# Editing a minibinder against a DUF3156 family protein

The target is a DUF3156 family protein from Aneurinibacillus migulanus.

Target sequence: MGVYSAIDNRAVKTLSAVAQEFEAGIPIRTCAEGKVMFGGEKLGVQHLTASYKVISKWMGRVYVYTWQFFLVDVSFPSNALITLKYSGKIGGRKSARFVSKSADVKHIIEKLNQDKKIKEICERIDFETIHIKYIEEKQSWCVEMRPNYGDFIWILLPPVFYSRRPNKKEVESTIQLIGQLSKYLGNASV

Starting binder: MKITKEQAKDIAELLGYLVRRQENPEEKQAAYNLFQRFLDLLPDDDEYKKNAREKFRKKGFKNV

In silico complex, binder last:
Amino acid sequence: MGVYSAIDNRAVKTLSAVAQEFEAGIPIRTCAEGKVMFGGEKLGVQHLTASYKVISKWMGRVYVYTWQFFLVDVSFPSNALITLKYSGKIGGRKSARFVSKSADVKHIIEKLNQDKKIKEICERIDFETIHIKYIEEKQSWCVEMRPNYGDFIWILLPPVFYSRRPNKKEVESTIQLIGQLSKYLGNASV
Amino acid sequence: MKITKEQAKDIAELLGYLVRRQENPEEKQAAYNLFQRFLDLLPDDDEYKKNAREKFRKKGFKNV
Repeated sequence: MGVYSAIDNRAVKTLSAVAQEFEAGIPIRTCAEGKVMFGGEKLGVQHLTASYKVISKWMGRVYVYTWQFFLVDVSFPSNALITLKYSGKIGGRKSARFVSKSADVKHIIEKLNQDKKIKEICERIDFETIHIKYIEEKQSWCVEMRPNYGDFIWILLPPVFYSRRPNKKEVESTIQLIGQLSKYLGNASV
Repeated sequence: MKITKEQAKDIAELLGYLVRRQENPEEKQAAYNLFQRFLDLLPDDDEYKKNAREKFRKKGFKNV
């Protein structure tokens, strides 16, 4: 109990520190335990948040830095899920591609995959996941992104404390990515 | 004292997150080597072990 309280407190401080790196580009509205709310209006998104999703094991925890945002009140034919996938190339260079089993998003996927800026960003950051989901009952797109920065990792055996703030390029890239995703999802939604 | 297969899988999973987040190449390789040692405690037909190794299939990420 006490050990986990101390670790959670460090995670909250880490979340706040990571979120502060973005303040110059996206204003912080609230910063409460476990969640940071940003003003996403200039990026065309709603409910832009950063939070930790916790993976807890008896000997450690990973607090996974997770962006989430919505495009609300938009029409689309059906529920859909677009995900980011990486593949290796000869010579070790990674290639990022958006994929889906949903037929209605084919046009969106083509535009996302043709965008050189998005491709550059996804190769620079090496996202753990990007999930883009249309939720018919909410008439909304929900985007969740788990970058390779911002996590807090604690392991008891072997002993590890690790966290990393995004660098300036990663901050700029993330903001650009949110805006570009917003643009394509908004334009394709009628 | 000794760790079970499930505990080894849990530790490997946590270390896999560490490997992907390290920027310093030497620290990344050290984390990867440790990750591999815990994977080696799992049977060769374990689905997590196979999937994890495929994700890290790159030169310089071989077993120690």

All structures and binding effects here are computed, and only experiments could confirm them.

## 1. L15K + Q22E

Problem: For binding to the target, is L15K + Q22E an upgrade or a downgrade?

Solution: A predicted downgrade, so the starting binder remains the incumbent, the best design so far. L15, in the binder's first helix, rests against target I155, and Q22, in the following loop, lies against target Y162. After the edits, the binder cannot be placed reliably. Putting charges against these nonpolar surfaces may be costly, though either edit could be responsible.

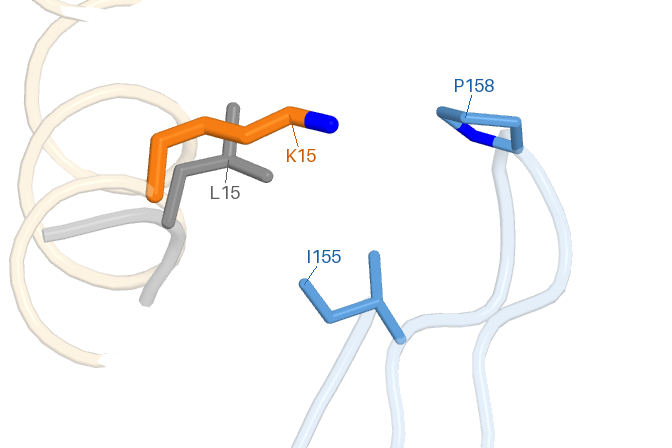
L15K near target I155 and P158, with the old side chain in gray, the new one in orange and target residues in blue. The close-ups each come from a single predicted structure, whose polar contacts are dashed; a bond that most other predictions lack is treated as absent in the text.

## 2. R20N

Problem: Would R20N loosen the binder's grip?

Solution: No, its predicted grip stays about the same, and the incumbent stands. R20, in the first helix, forms salt bridges with target D126 and E128 and hydrogen bonds to the backbone of D126 and F127. The short, neutral asparagine only grazes target E128 and N148. Arginine's links may add little because water competes for the same polar groups.

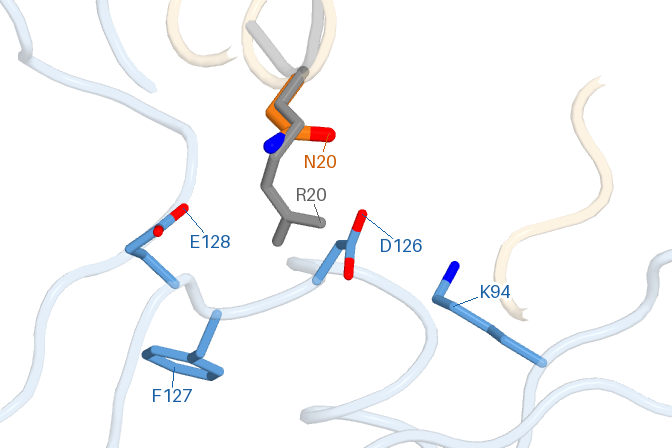
R20N with target K94, D126, F127 and E128.

## 3. L18Y

Problem: After L18Y, does binding go down?

Solution: No, predicted binding goes up, and this design becomes the incumbent. Leucine in the first helix touches target I153, V160 and Y162; tyrosine keeps the latter two. Nearby, binder L14 reaches target V62 and L15 reaches P158, while R20 lets go of D126 and F127. The broad ring may suit this hydrophobic strand surface and help the helix settle.

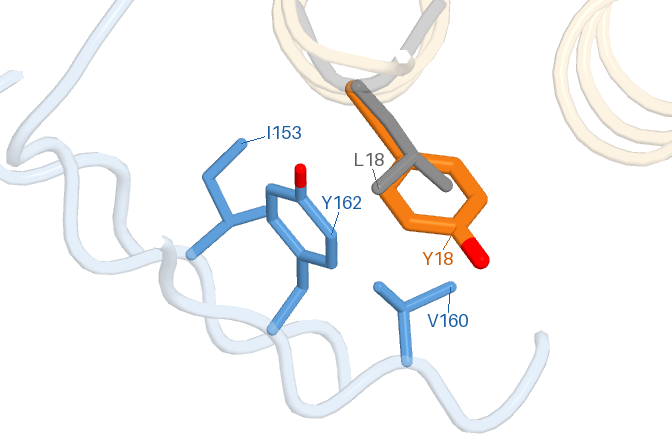
L18Y with target I153, V160 and Y162.

## 4. E13Q + L14N + R57Q

Problem: Is E13Q + L14N + R57Q an upgrade or a downgrade?

Solution: A predicted downgrade, so the incumbent stays. In the first helix, E13 pairs with the charge of target K57, and L14 nestles among target K57, G60, V62 and I155. The binder's own R57, in the third helix, only brushes target I90. The edited binder has no dependable predicted position. Losing a salt bridge and making a hydrophobic contact polar are both plausible causes.

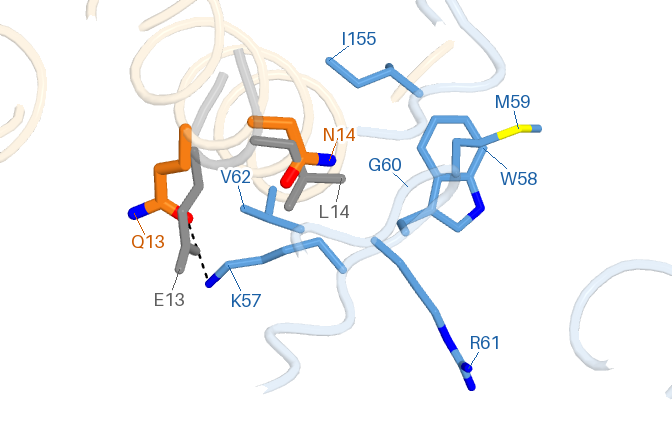
L14N and E13Q beside target K57 through V62 and I155.

## 5. Q7R + L15F + Q22S

Problem: Would Q7R + L15F + Q22S cost the binder some grip?

Solution: Yes, its modelled grip loosens, and the edits are dropped. In the first helix, R7 keeps glutamine's contact with target W58, and F15 keeps leucine's with I155 and P158. The small S22 hardly reaches target Y162. Elsewhere, binder I11 gains target W58, but L14 trades V62 for R61 and F38 leaves P158. These mixed shifts do not single out a cause.

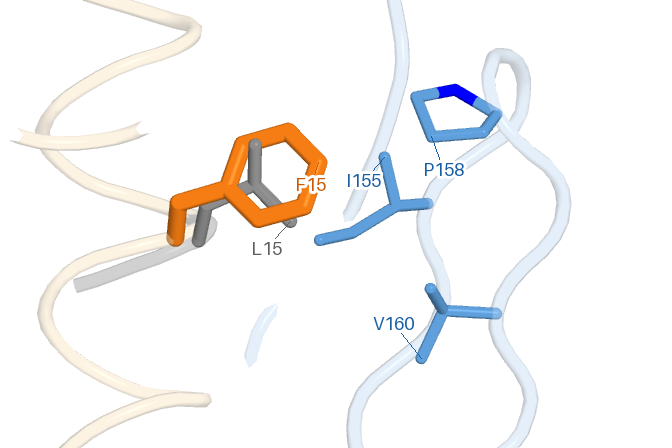
L15F with target I155, P158 and V160.

## 6. D10W + L14I + R20D

Problem: With D10W + L14I + R20D, does binding fall?

Solution: Yes, predicted binding falls sharply, and the incumbent holds. The model finds no convincing arrangement for the complex. All three edits lie in the first helix: tryptophan removes D10's salt bridge to target K57, isoleucine changes the shape of the closely packed L14, and aspartate puts a negative charge where R20 pairs with target E128. Any of these could hurt.

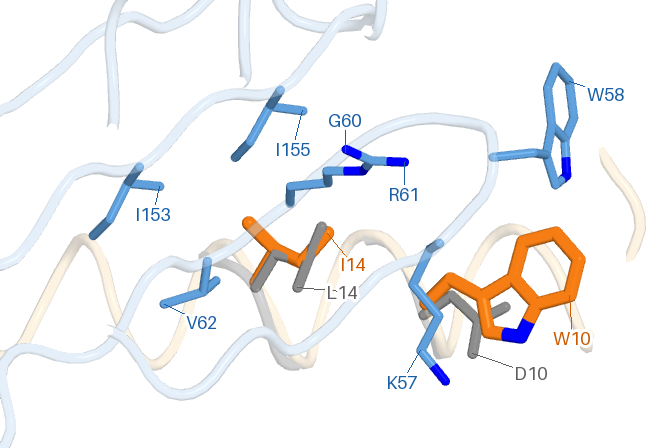
L14I and D10W among target K57, W58, G60, R61, V62, I153 and I155.

## 7. Q7H + D10R + Y17W

Problem: Does Q7H + D10R + Y17W make an upgrade or a downgrade?

Solution: A large predicted downgrade, so nothing carries forward. Along the incumbent's first helix, Q7 touches target W58, D10 pairs with K57, and Y17 covers I55, V62 and V64. The new design's placement is too uncertain to read contacts from. Arginine may repel target K57, and tryptophan may crowd the strand surface, but neither is tested alone.

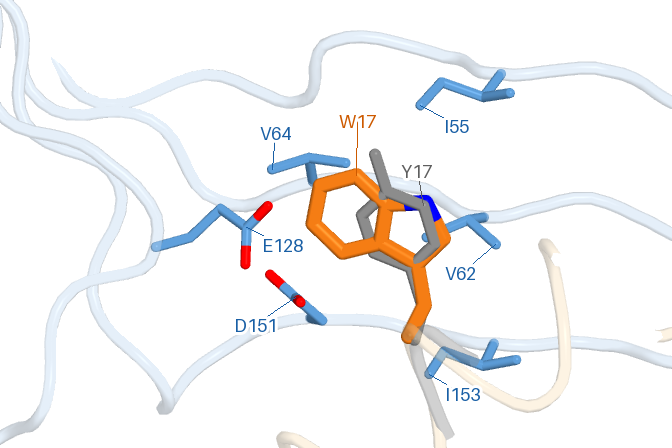
Y17W with target I55, V62, V64, E128, D151 and I153.

## 8. D10I + Q22Y

Problem: Would a D10I + Q22Y binder lose its hold?

Solution: Yes, its predicted hold is far weaker, and the incumbent remains. No trustworthy bound structure emerges. D10 lies against target K57 and M59, and isoleucine cannot replace its salt bridge; it also suits a helix's polar face poorly. Tyrosine adds bulk where loop residue Q22 meets target Y162. Lost polarity or crowding could explain the result.

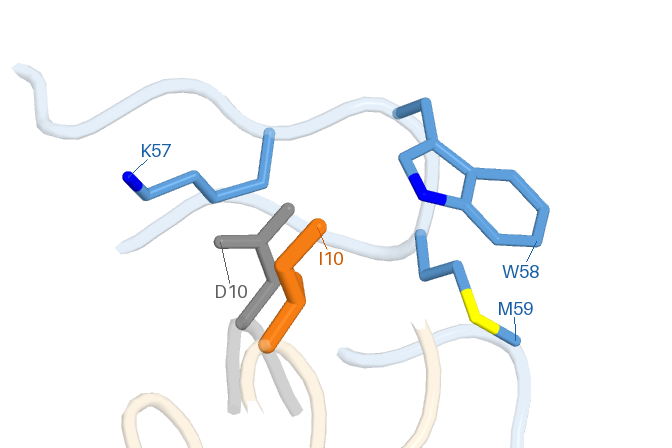
D10I with target K57, W58 and M59.

## 9. Y18L + Q22L + L34V

Problem: After Y18L + Q22L + L34V, does binding drop?

Solution: No, computed binding stays about level, and the incumbent keeps Y18. The restored L18 regains target I153 alongside V160 and Y162, and L22 lies against Y162 as glutamine did. In the second helix, shortening L34 to valine nearly removes its contact with target P158. Since tyrosine wins on its own in design 3, another edit may be compensating here, perhaps the hydrophobic L22.

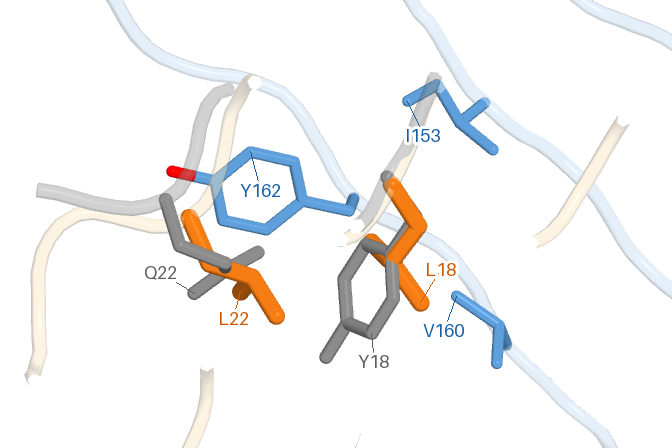
Y18L and Q22L with target I153, V160 and Y162.

## 10. R20Y

Problem: Is R20Y an upgrade or a downgrade?

Solution: Neither; it is a predicted sideways move and is not kept. Tyrosine gives up arginine's salt bridge to target E128, but lies against D126, F127, E128 and N148 and hydrogen bonds to D126 and F127. Binder Q22 and E23 gain hydrogen bonds to target Y162, while F38 loses P158. As with asparagine, very different contacts give a similar result, suggesting that position 20 is tolerant.

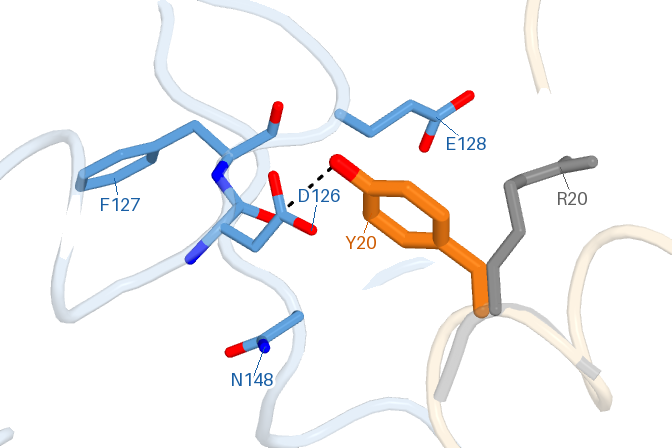
R20Y with target D126, F127, E128 and N148.

## 11. Q7M + Y18F

Problem: Would Q7M + Y18F weaken the grip?

Solution: Yes, the predicted grip weakens, so the incumbent stays. M7 adds target M59 to glutamine's W58 contact, and F18 touches V160 and Y162 just as tyrosine does. However, binder D10 loses its salt bridge to target K57, and L14 and L15 lose V62 and P158, contacts that arrived with Y18. Either the missing hydroxyl or the methionine could be shifting the helix.

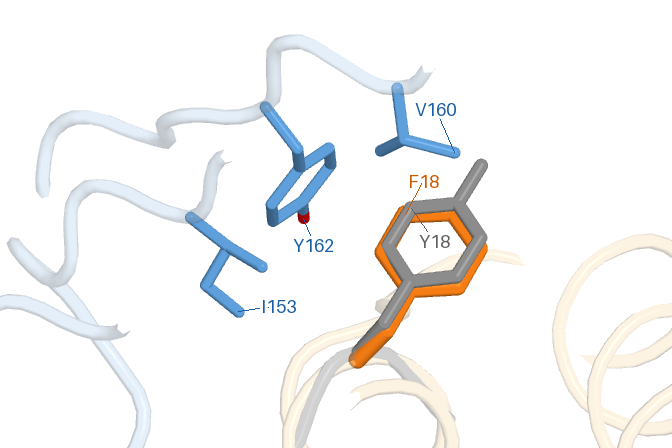
Y18F with target I153, V160 and Y162.

## 12. R20H + R21F

Problem: Does binding decline after R20H + R21F?

Solution: Yes, predicted binding declines, and both edits are discarded. The model cannot settle on a bound position. R21, at the end of the first helix, forms salt bridges with target E128 and D151 and touches N148 and Y162, while R20 also pairs with E128. Because position 20 tolerates other replacements, the likelier cause is phenylalanine leaving this acidic patch without R21's positive charge.

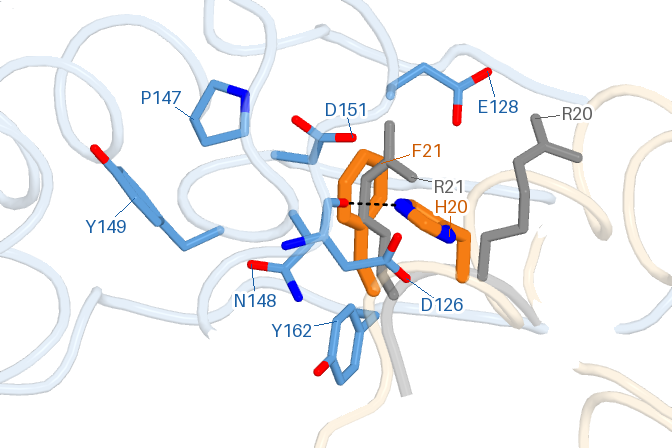
R21F and R20H among target D126, E128, P147, N148, Y149, D151 and Y162.

## 13. T4S + Y17L

Problem: Is T4S + Y17L a step up or a step down?

Solution: A predicted step down, leaving the incumbent in place. Position 4, in the binder's opening loop, has no lasting target contact as either residue. Y17 spans target I55, V62 and V64, whereas leucine reaches only V62. Binder L15 also loses target I155, although D10 and I11 gain W58. Poorer seating of the helix is possible, but an indirect effect of T4S cannot be excluded.

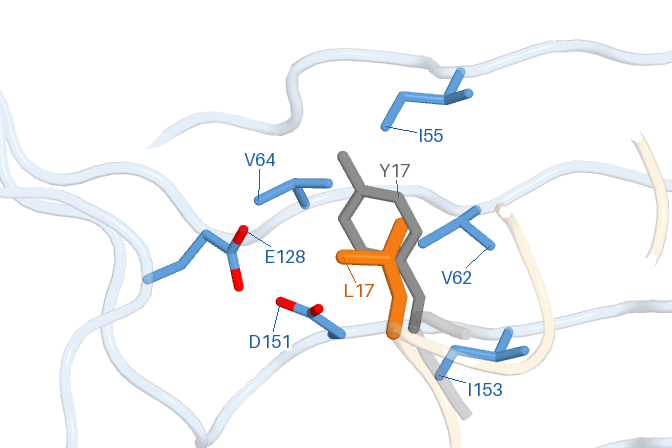
Y17L with target I55, V62, V64, E128, D151 and I153.

## 14. I11Q + L34Q

Problem: Would I11Q + L34Q loosen the binder's hold?

Solution: No, its predicted hold tightens, making this the new incumbent. I11, in the first helix, simply leans on target M59. Glutamine touches both W58 and M59 and hydrogen bonds to the backbone of M59 and L157. Q34 retains leucine's contact with target P158, while binder I3 gains W58 and F38 loses P158. An amide bridging these target loops is a plausible benefit, although the edits are not tested separately.

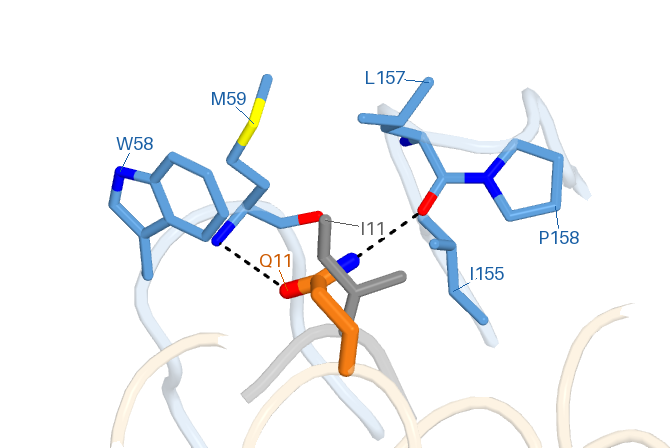
I11Q with target W58, M59, I155, L157 and P158.

## 15. D10Q + F61L

Problem: With D10Q + F61L, does binding go down?

Solution: No, predicted binding is about level, and the incumbent is unchanged. Q10 still lies against target K57 but exchanges aspartate's salt bridge for a hydrogen bond to the backbone of W58. Binder position 61, in a loop, makes no regular target contact before or after. One polar interaction seems able to stand in for the other.

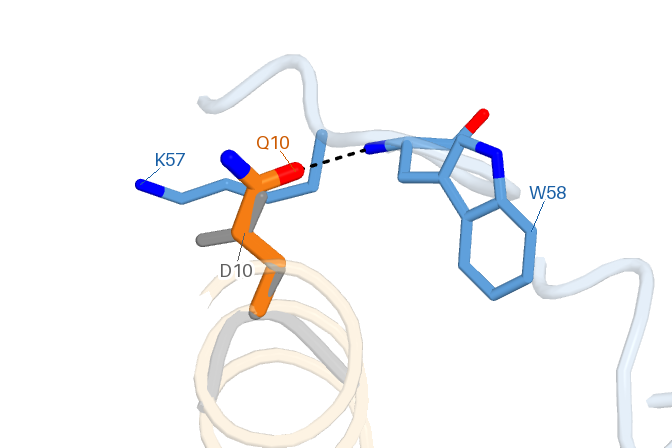
D10Q with target K57 and W58.

## 16. D10Q + Y17I + E23Q

Problem: Is D10Q + Y17I + E23Q an upgrade or a downgrade?

Solution: A predicted upgrade, and it becomes the incumbent. Q10 again swaps the salt bridge for a bond to target W58's backbone, and also rests against that residue. I17 keeps only V62 from tyrosine's contacts with target I55, V62, V64 and E128. In the loop, Q23 still touches target R164, shedding both glutamate's salt bridge to it and a like-charge encounter with E170.

Binder L14 regains target V62, and F38 meets L157 and P158. Relieved repulsion or better helix seating could help, but no edit can take sole credit. Leucine at 17 also touches only V62 in a losing design, so that contact does not explain the gain.

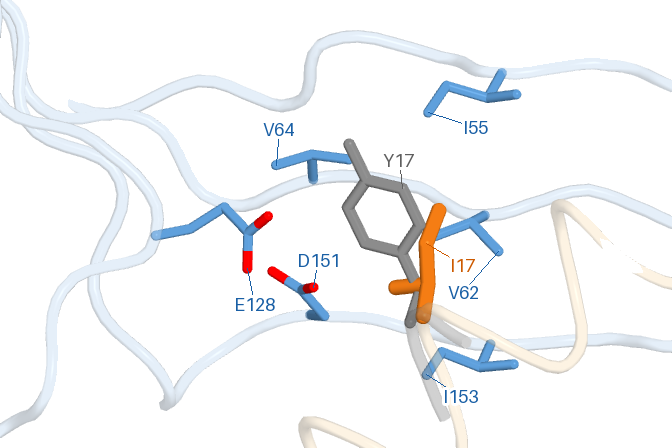
Y17I with target I55, V62, V64, E128, D151 and I153.

## 17. L14F

Problem: Would L14F cost the binder its grip?

Solution: Yes, its predicted grip is much looser, so the incumbent stays. Phenylalanine keeps leucine's contacts with target K57, G60, V62 and I155 and adds I55 and R61. Yet binder Q11 loses its hydrogen bond to target M59, Q10 stops resting against W58, and Q34 leaves P158. The ring appears too bulky for this spot, disturbing its neighbours' fit.

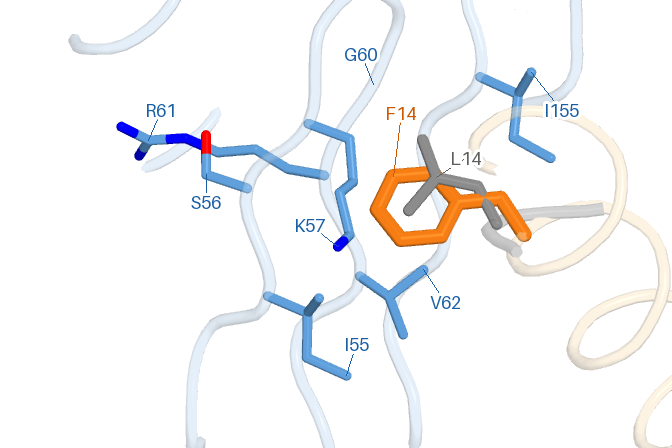
L14F with target I55, S56, K57, G60, R61, V62 and I155.

## The best design

Design 16 is the best overall, with far better predicted binding than the start and a confidently modelled interface. It carries D10Q + I11Q + Y17I + L18Y + E23Q + L34Q.

Final binder: MKITKEQAKQQAELLGIYVRRQQNPEEKQAAYNQFQRFLDLLPDDDEYKKNAREKFRKKGFKNV

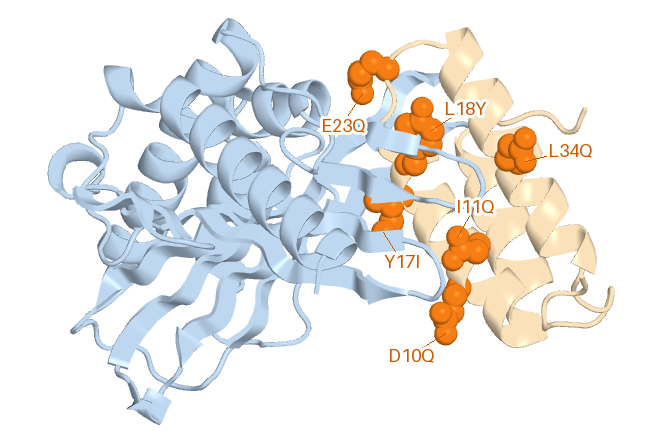
The final complex, with the target in pale blue, the binder in pale orange and side chains that differ from the start as orange spheres.

## What this target wants

The predictions favor a first helix that lays well-fitted hydrophobic side chains across the target's strands. Binder position 14 prefers leucine against target G60, V62 and I155. Position 18 favors tyrosine over leucine, in a direct comparison, against V160 and Y162. L15 and I17 fill out this face, and Q34 and F38 from the second helix cover target P158.

Around that core, the favored designs are polar. Glutamines at binder positions 10 and 11 bond to the backbone of the target's loops, E13 pairs with target K57, and R21 meets the acidic E128 and D151. Glutamine serves at 22 and 23, and position 20 is flexible.

The clearest thing to avoid is an aromatic ring at 14. With less certainty, since these edits come in combinations, the predictions also disfavor asparagine or isoleucine at 14, hydrophobic or positive residues at 10, lysine at 15 and losing arginine at 21.